# Shaping an antibody against a Proteus immunity protein

A phenylalanine, large and aromatic, sits just beyond a helix near the C-terminus of our target, a Rap1a/Tai family immunity protein from Proteus. The site around it mixes helix and loop, with both hydrophobic and charged side chains.

Target sequence: MKKIIFLILLTISPSAFSSAYTAGEIKRFAIASNKAYTKGELSNKELMEASIFQGYVAGIYDSGEGIYYCPPIDATLVTLNKGVIKYILNNRVPDSSSGMSLVVKSLMSAFPCGR

Starting antibody Fv: VH: QVQLVQSGAEVKKPGSSVKVSCKASGYTYTGYILHWVRQAPGQGLEWIGYIIPEDGILEYNQKFKDKATITADESTNTAYMELSSLRSEDTAVYYCARTIGIEKYWGQGTLVTVSS VL: DIQMTQSPSTLSASVGDRVTITCSASSSVTNLHWYQQKPGKAPKLLIYTVSNLASGVPARFSGSGSGTEFTLTISSLQPDDFATYYCHQTTSTPFTFGQGTKVEVK

Backbone model:
């Protein structure tokens, strides 16, 4: 019984849940997404990056909404994306850090759960 | 708690303009959306547009793009909507509404009557 | 634009009745809300994001649905529930309301 519990705890290592993208990659995708909102001409690569950004932000939002960040219930996906872009453009985060952490921090900054 | 207080009722002639105000009082909180919604007499609700003052994001229902101008003054915690070139069909109650997280706050409404 | 159509437009009911109001969207929506409005008053949020009760809303109210079809249910109508009800989508701009359903005394 005690050995089984100890082995189970060792197999729940946080390192197994590393982010699919780095913060540097998310910053690049955010720049492409921002270019789309400001009517820049996008290359095929930039269109792909903007689309990845939007899907990534949406997925992270869905997993932590009401727990870590509290956007208005009538916010749109555009609202969420613009909030994340604003944070990324105004803050310095190491490129090698987690892309997921960057998006979570961005959403927390843009849409705090304050009372 | 947030309270939204709107400016008083207005009676206007066709072709004139009106500016409706919406002042928030109580605890001030950033990261909100402020909407304007109208309701013509005996009719349903119609969304005009919104402003997110912190981010400067502003969107209009295309129907009202040339009718309404939405602004905000964060220093006084007051939002405004100006209606131009008023017509009789602009007669309605105009509501402001603020969404903060899961909470929705409404002003009391401002009746704008346009009559010749 | 996403059009919201409510049914019925008017509903006559008695206290204690189970009341069901439907809302149909012209395309798929996710951010679907329900409002109650009484004469001379601002709308009041009842249900947000399909099925979540707003603060202070009695448990007799519930919401359900997905895609393009949504339902507001009042399990046992009370005197305070005679009002007009609106569905409202905030999935994409322009945000739109249903035309309203008036629940009135039978």
């Amino acid at each position: 019984m005690k050995k089984i519990i100890f082995l189970i705890l060792l197999t729940i290592s946080p390192s197994a849940f590393s982010s699919a993208y780095t913060a540097g990659e998310i910053k690049r995708f955010a720049i492409a997404s921002n270019k789309a909102y400001t009517k820049g001409e996008l290359s095929n690569k930039e269109l792909m990056e903007a689309s990845i950004f939007q899907g990534y932000v949406a997925g992270i939002y869905d997993s932590g909404e009401g727990i870590y960040y509290c956007p208005p219930i009538d916010a749109t996906l555009v609202t969420l994306n613009k909030g994340v872009i604003k944070y990324i453009l105004n803050n310095r985060v190491p490129d090698s850090s987690s892309g997921m952490s960057l998006v979570v921090k961005s959403l927390m900054s843009a849409f705090p759960c304050g009372r | 708690q947030v309270q939204l207080v709107q400016s008083g009722a207005e009676v206007k002639k066709p072709g004139s303009s009106v500016k409706v105000s919406c002042k928030a009082s109580g605890y001030t909180y950033t990261g909100y959306i402020l909407h304007w919604v109208r309701q013509a007499p005996g009719q349903g609700l119609e969304w005009i547009g919104y402003i997110i003052p912190e981010d400067g994001i502003l969107e209009y229902n295309q129907k009202f793009k040339d009718k309404a101008t939405i602004t905000a003054d964060e220093s006084t915690n007051t939002a405004y909507m100006e209606l131009s070139s008023l017509r009789s069909e602009d007669t309605a109650v105009y509501y402001c509404a603020r969404t903060i997280g899961i909470e929705k706050y409404w002003g009391q409404g401002t009746l704008v009557t346009v009559s010749s | 634009d996403i059009q919201m159509t409510q049914s019925p437009s008017t509903l006559s009911a008695s206290v204690g009745d189970r009341v069901t109001i439907t809302c149909s969207a012209s395309s798929s929506v996710t951010n679907l809300h329900w409002y109650q409005q009484k004469p001379g008053k601002a709308p009041k949020l009842l249900i947000y994001t399909v099925s979540n009760l707003a603060s202070g809303v009695p448990a007799r109210f519930s919401g359900s649905g997905s895609g393009t079809e949504f339902t507001l249910t009042i399990s046992s109508l009370q005197p305070d529930d005679f009002a007009t009800y609106y569905c409202h989508q905030t999935t994409s701009t322009p945000f739109t309301f249903g035309q309203g359903t008036k629940v009135e005394v039978k």

Binder residues are marked HC for heavy chain or LC for light chain, and are numbered sequentially along each. All structures and binding changes here are computational predictions, not experimental observations.

## HC K104E

What happens if we reverse a charge in CDR-H3?

Prediction: The variant comes out behind the starting design. Neither can be placed reliably on the target, so contacts cannot explain the difference. Lysine stays.

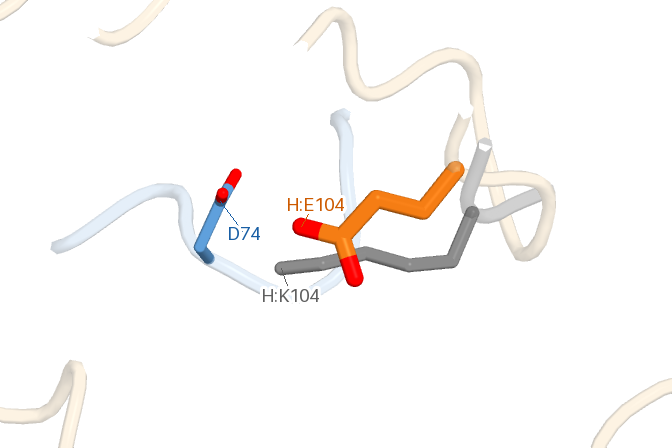
HC K104E near target Asp74, with the old side chain in gray, the new one in orange and the target in blue. Here and below, any dashes link polar atoms that lie close in one sampled model; the description keeps to bonds found in a majority of the models.

## HC G101V

How does the same loop respond to valine in place of glycine?

Prediction: The change is predicted to be deleterious. Valine adds a branched side chain and restricts the backbone, but the binding geometry is too uncertain to suggest a cause. We keep glycine.

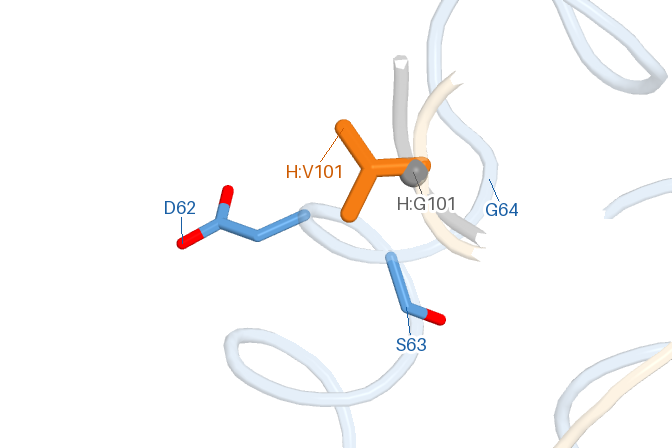
HC G101V near target Asp62, Ser63 and Gly64, with the old binder superimposed on the new pose.

## HC Y27M

What if a CDR-H1 tyrosine becomes a flexible methionine?

Prediction: Predicted affinity is lower. The ring and hydroxyl are gone, but without a trustworthy complex we cannot connect their loss to any contact. The starting sequence remains the working design.

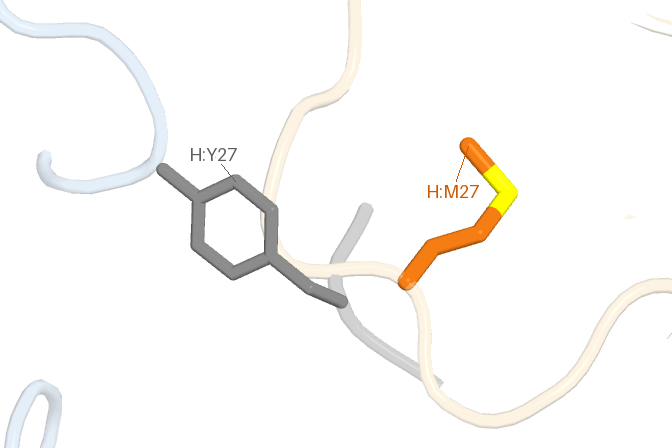
HC Y27M, with the old binder superimposed on the new pose and no target residue close enough to draw.

## HC D55W

What follows when a small acid in CDR-H2 becomes tryptophan?

Prediction: The modelled interaction gets much stronger, and the antibody now takes up a well-defined position. HC Trp55 lies against target Thr79, Leu80, Gly83, Ala110 and Phe111, while its backbone hydrogen-bonds to target Lys86.

This patch is largely nonpolar, and a helical glycine leaves room for a broad ring. Tryptophan plausibly covers a surface where a charged aspartate would be costly to bury. This variant becomes the working design.

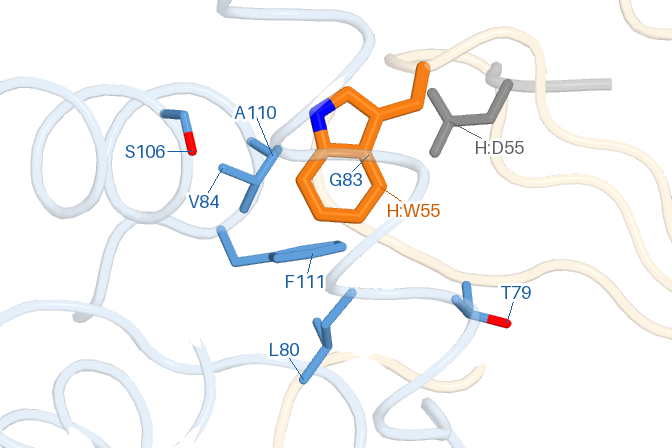
HC D55W among target Thr79, Leu80, Gly83, Ala110 and Phe111.

## HC E54V

Next door, how does valine compare with glutamate?

Prediction: Valine comes out ahead. Both residues rest against target Ala110, so the partner is the same. A nonpolar side chain probably suits that methyl group better than one carrying a charge. We carry HC Val54 forward.

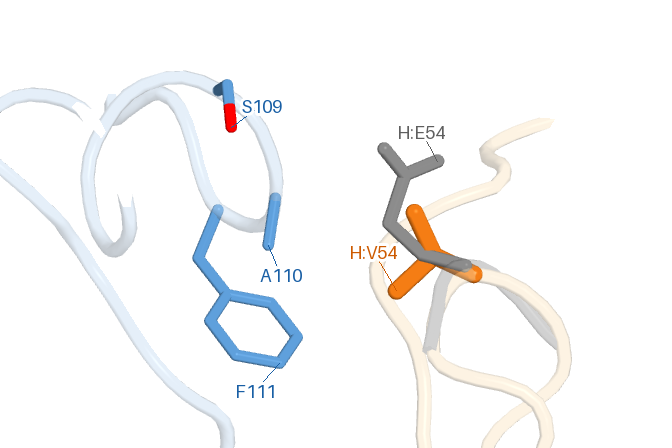
HC E54V beside target Ser109, Ala110 and Phe111.

## HC I102V

Does shortening a CDR-H3 isoleucine by one carbon matter?

Prediction: The change is predicted to be neutral. Valine keeps the contact with target Ile73, suggesting that the extra carbon adds little. HC His35 also comes against target Asp74, without a net gain. The working design retains isoleucine.

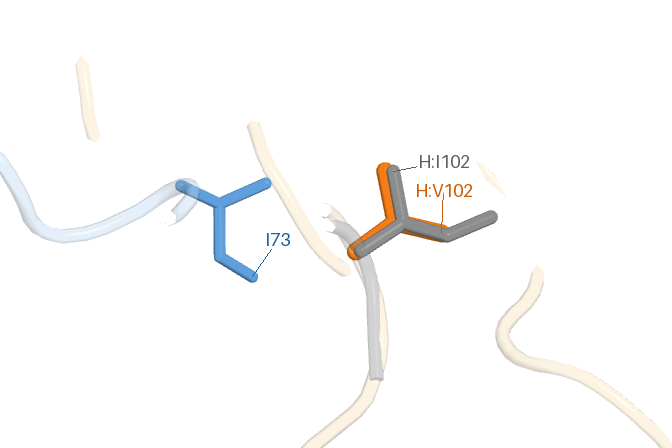
HC I102V next to target Ile73.

## HC I52L/G101Y and LC F95I

What do simultaneous changes in CDR-H2, CDR-H3 and CDR-L3 produce?

Prediction: Together they are predicted to boost binding. HC Gly101 offers only a backbone-to-backbone hydrogen bond with target Ile73. Tyrosine keeps it, lies against target Glu65, Gly66, Cys70 and Ile73, and hydrogen-bonds to that glutamate. HC Leu52 presses on target Phe111, which isoleucine only grazes. LC Ile95 gives up phenylalanine's packing with target Asp74 and Thr76, merely brushing the former.

Elsewhere, HC Tyr50 gains hydrogen bonds to target Thr76 and HC His35 meets target Asp74, while HC Ile33 loses that aspartate and HC Trp55 loses target Thr79. The new tyrosine is a tempting explanation, but this variant cannot separate the changes. All three enter the working design.

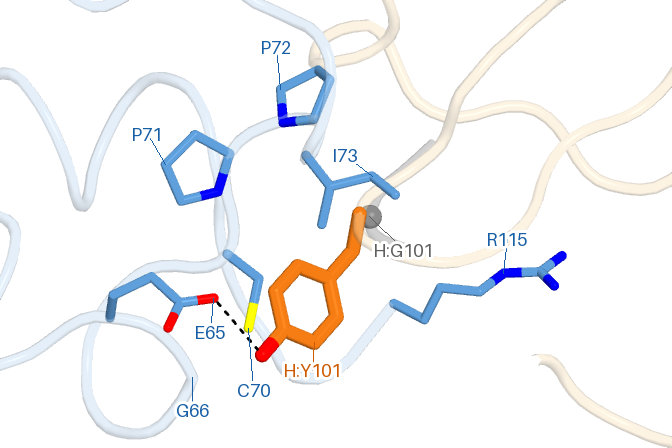
HC G101Y with target Glu65, Gly66, Cys70 and Ile73.

## HC Y101E

What if glutamate takes that tyrosine's place?

Prediction: The modelled interaction gets weaker. The backbone bond to target Ile73 and the contact with target Cys70 survive. Packing against target Glu65, Gly66 and Ile73 disappears, along with the hydrogen bond to that glutamate. Lost ring surface is a likely cause, perhaps compounded by repulsion between the acids. Tyrosine stays.

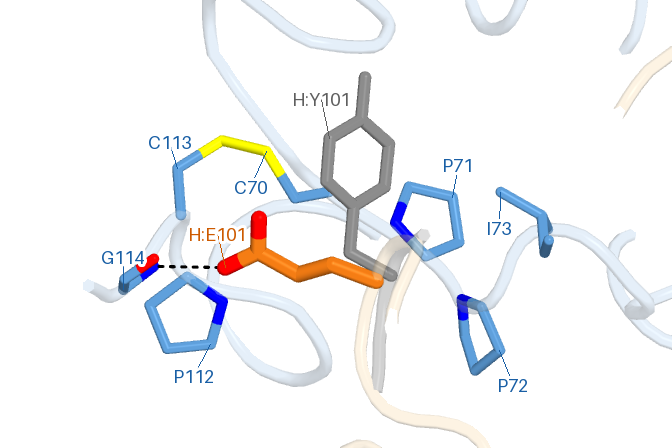
HC Y101E near target Cys70, Pro71, Pro72 and Ile73.

## HC L52A

How much does side-chain size count at this CDR-H2 position?

Prediction: Predicted affinity is about the same. Alanine loses leucine's contact with target Phe111 and only skims target Thr79, and the HC Gly56 backbone bond to target Lys86 goes too. New packing of LC His33 against target Ile73 and LC Ile95 against target Thr76 may compensate. We keep leucine.

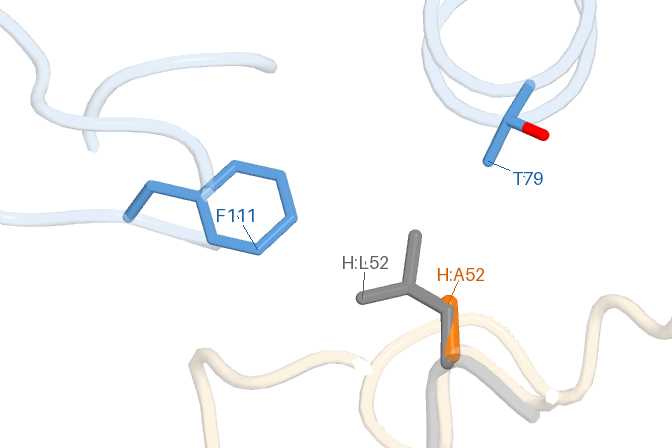
HC L52A with target Thr79 and Phe111.

## LC T90R

What does a long, positive side chain do in CDR-L3?

Prediction: It is predicted to diminish binding. Arginine retains threonine's contact with target Asp74, reaches target Ile73, and hydrogen-bonds to the target backbone at Ile73 and Ala75. HC Ile57 gains contact with target Thr79, while HC Tyr50 loses its bond to the side chain of target Thr76.

The contacts alone do not explain the decline, though confining a large charged group may cost more than the new bonds return. Threonine remains.

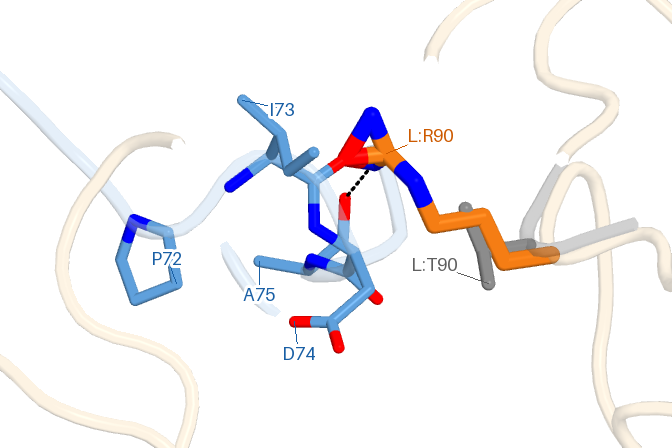
LC T90R beside target Pro72, Ile73, Asp74 and Ala75.

## HC Y29H

How does a smaller ring fare in CDR-H1?

Prediction: The variant comes out roughly level with the working design. Tyrosine lies against target Arg115 and hydrogen-bonds to its backbone, whereas histidine rests on target Pro112. The two arrangements may be of similar value, and the change is not adopted.

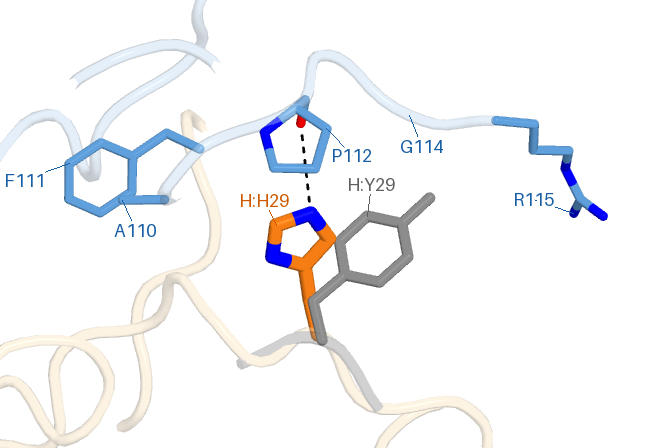
HC Y29H near target Pro112, Gly114 and Arg115.

## HC I33V/W55Y and LC T91Q

Suppose we shrink side chains in CDR-H1 and CDR-H2 and lengthen one in CDR-L3. What results?

Prediction: The combination is predicted to be neutral. HC Tyr55 keeps tryptophan's contacts with target Gly83, Ala110, Phe111 and Lys86, trading target Leu80 for hydrogen bonds to target Ser106. HC Val33 holds target Pro72 but loses target Ala75. LC Gln91, like threonine, makes only glancing contact.

Another aromatic ring thus seems workable on this patch, although the three changes could offset one another. The working design stands.

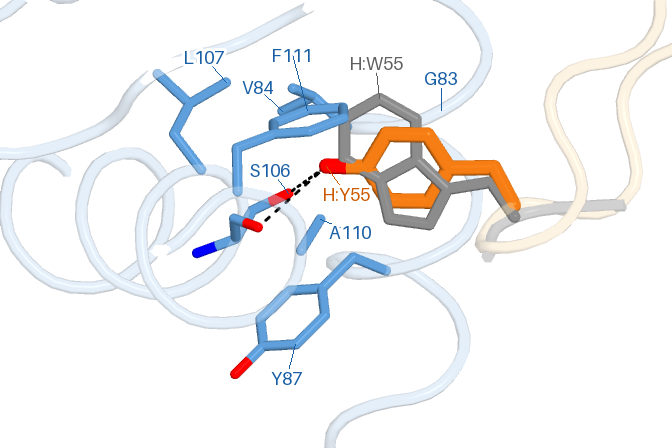
HC W55Y among target Gly83, Ser106, Ala110 and Phe111.

## HC Y27L/Y50S/I57Q

What comes of leucine in CDR-H1 combined with serine and glutamine in CDR-H2?

Prediction: Predicted affinity is far lower, and the complex is no longer reliably defined. In the working design, HC Tyr50 lies against target Ala75 and Thr79 and hydrogen-bonds to target Thr76 and Thr79. HC Ile57 leans on target Lys82, and HC Tyr27 only brushes target Arg115.

Serine is probably too short to stand in for HC Tyr50, but no single change can be blamed. None is kept.

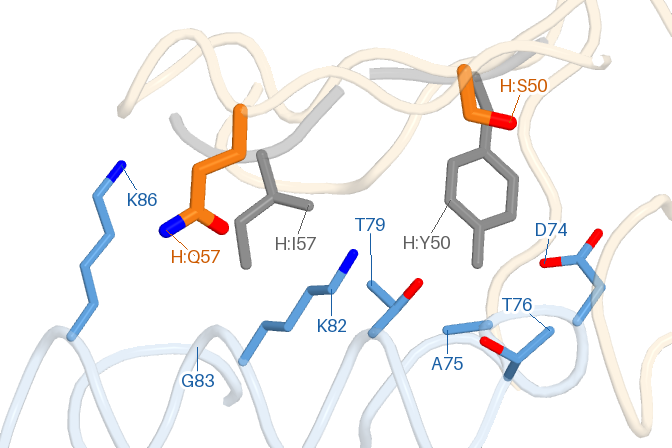
HC Y50S/I57Q near target Ala75, Thr76, Thr79 and Lys82, with the variant superimposed on the earlier design's pose.

## HC I102N

Back in CDR-H3, what if isoleucine becomes a polar amide?

Prediction: The modelled interaction is essentially unchanged. Asparagine scarcely reaches target Ile73, where isoleucine packs, but LC His33 picks up contact with that residue. Along with the valine result, this suggests a tolerant position. Isoleucine stays.

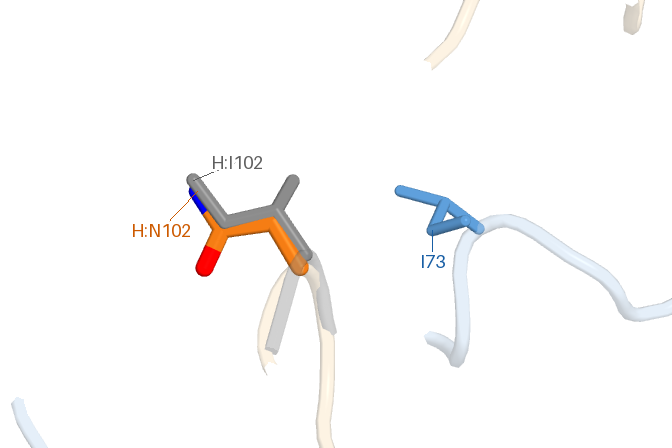
HC I102N beside target Ile73.

## HC Y32Q/Y101I and LC Y48S

What is the effect of replacing tyrosines in CDR-H1, CDR-H3 and the LC framework?

Prediction: The variant comes out behind. HC Ile101 retains the backbone bond to target Ile73 and contact with target Cys70, but loses tyrosine's side-chain interactions with target Glu65, Gly66 and Ile73. LC Ser48 hardly meets target Ile73, where the ring packs, and HC Gln32 loses a faint contact with target Pro72.

Farther off, HC Ile33 and Ile57 gain packing, while HC Val54 loses target Phe111 and HC Gly56 its bond to target Lys86. The losses at HC position 101 echo the glutamate variant, though the other changes may contribute. All three tyrosines remain in the working design.

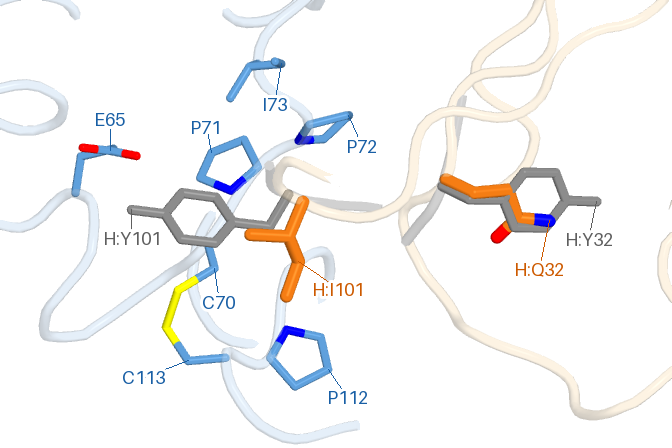
HC Y32Q/Y101I with target Glu65, Cys70, Pro72 and Ile73.

## HC G56K/E59R/I102S

How do two basic residues in CDR-H2 and a serine in CDR-H3 play out?

Prediction: The set is predicted to be strongly deleterious, leaving no dependable binding geometry. In the working design, the HC Gly56 backbone bonds to target Lys86, HC Glu59 forms a salt bridge with target Lys82, and HC Ile102 meets target Ile73.

Positive charges facing those lysines could be repelled, and replacing glycine could distort the loop. Neither explanation is tested separately, and we discard the set.

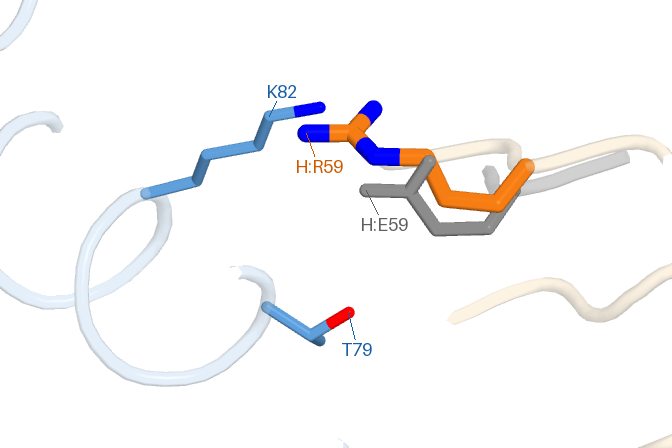
HC E59R near target Thr79 and Lys82, with the variant superimposed on the earlier design's pose.

## HC I52L/E54V/D55W/G101Y and LC F95I

The best design overall carries these five changes. It comes out far ahead of the start in the prediction, with a confidently modelled interface.

Final sequence: VH: QVQLVQSGAEVKKPGSSVKVSCKASGYTYTGYILHWVRQAPGQGLEWIGYILPVWGILEYNQKFKDKATITADESTNTAYMELSSLRSEDTAVYYCARTIYIEKYWGQGTLVTVSS VL: DIQMTQSPSTLSASVGDRVTITCSASSSVTNLHWYQQKPGKAPKLLIYTVSNLASGVPARFSGSGSGTEFTLTISSLQPDDFATYYCHQTTSTPITFGQGTKVEVK

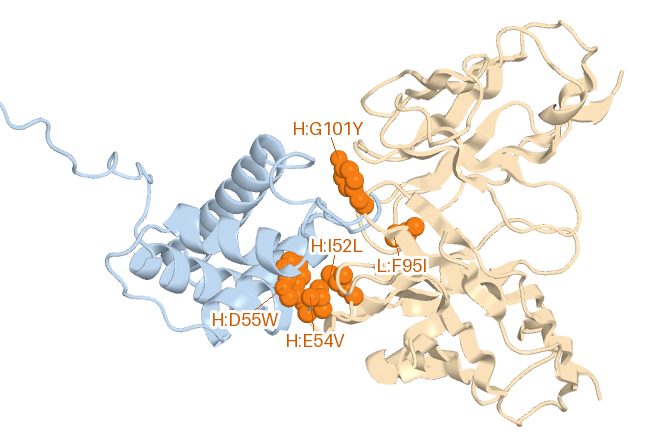
The final complex, with the target in pale blue, the binder in pale orange and side chains that differ from the start as orange spheres.

So what does this target want from a binder? The predictions favor, above all, a large aromatic residue at HC position 55, covering the patch around target Gly83, Ala110 and Phe111. Tryptophan has the clearest support, with nonpolar valine preferred to glutamate next door. At HC position 101 they favor tyrosine, which can both pack along the target loop and hydrogen-bond to target Glu65.

Around these rings, the model supports preserving a polar network: HC Tyr50 with target Thr76 and Thr79, HC Glu59 with target Lys82, the HC Gly56 backbone with target Lys86, and HC His35, Thr99 and Lys104 with target Asp74. This evidence is less direct, resting mostly on contacts and combined changes. HC positions 29, 52 and 102 tolerate the smaller residues tried singly.

The predictions argue against acids at HC positions 54, 55, 101 and 104, against arginine at LC position 90, and, more tentatively, against positive charge opposite target Lys82 and Lys86.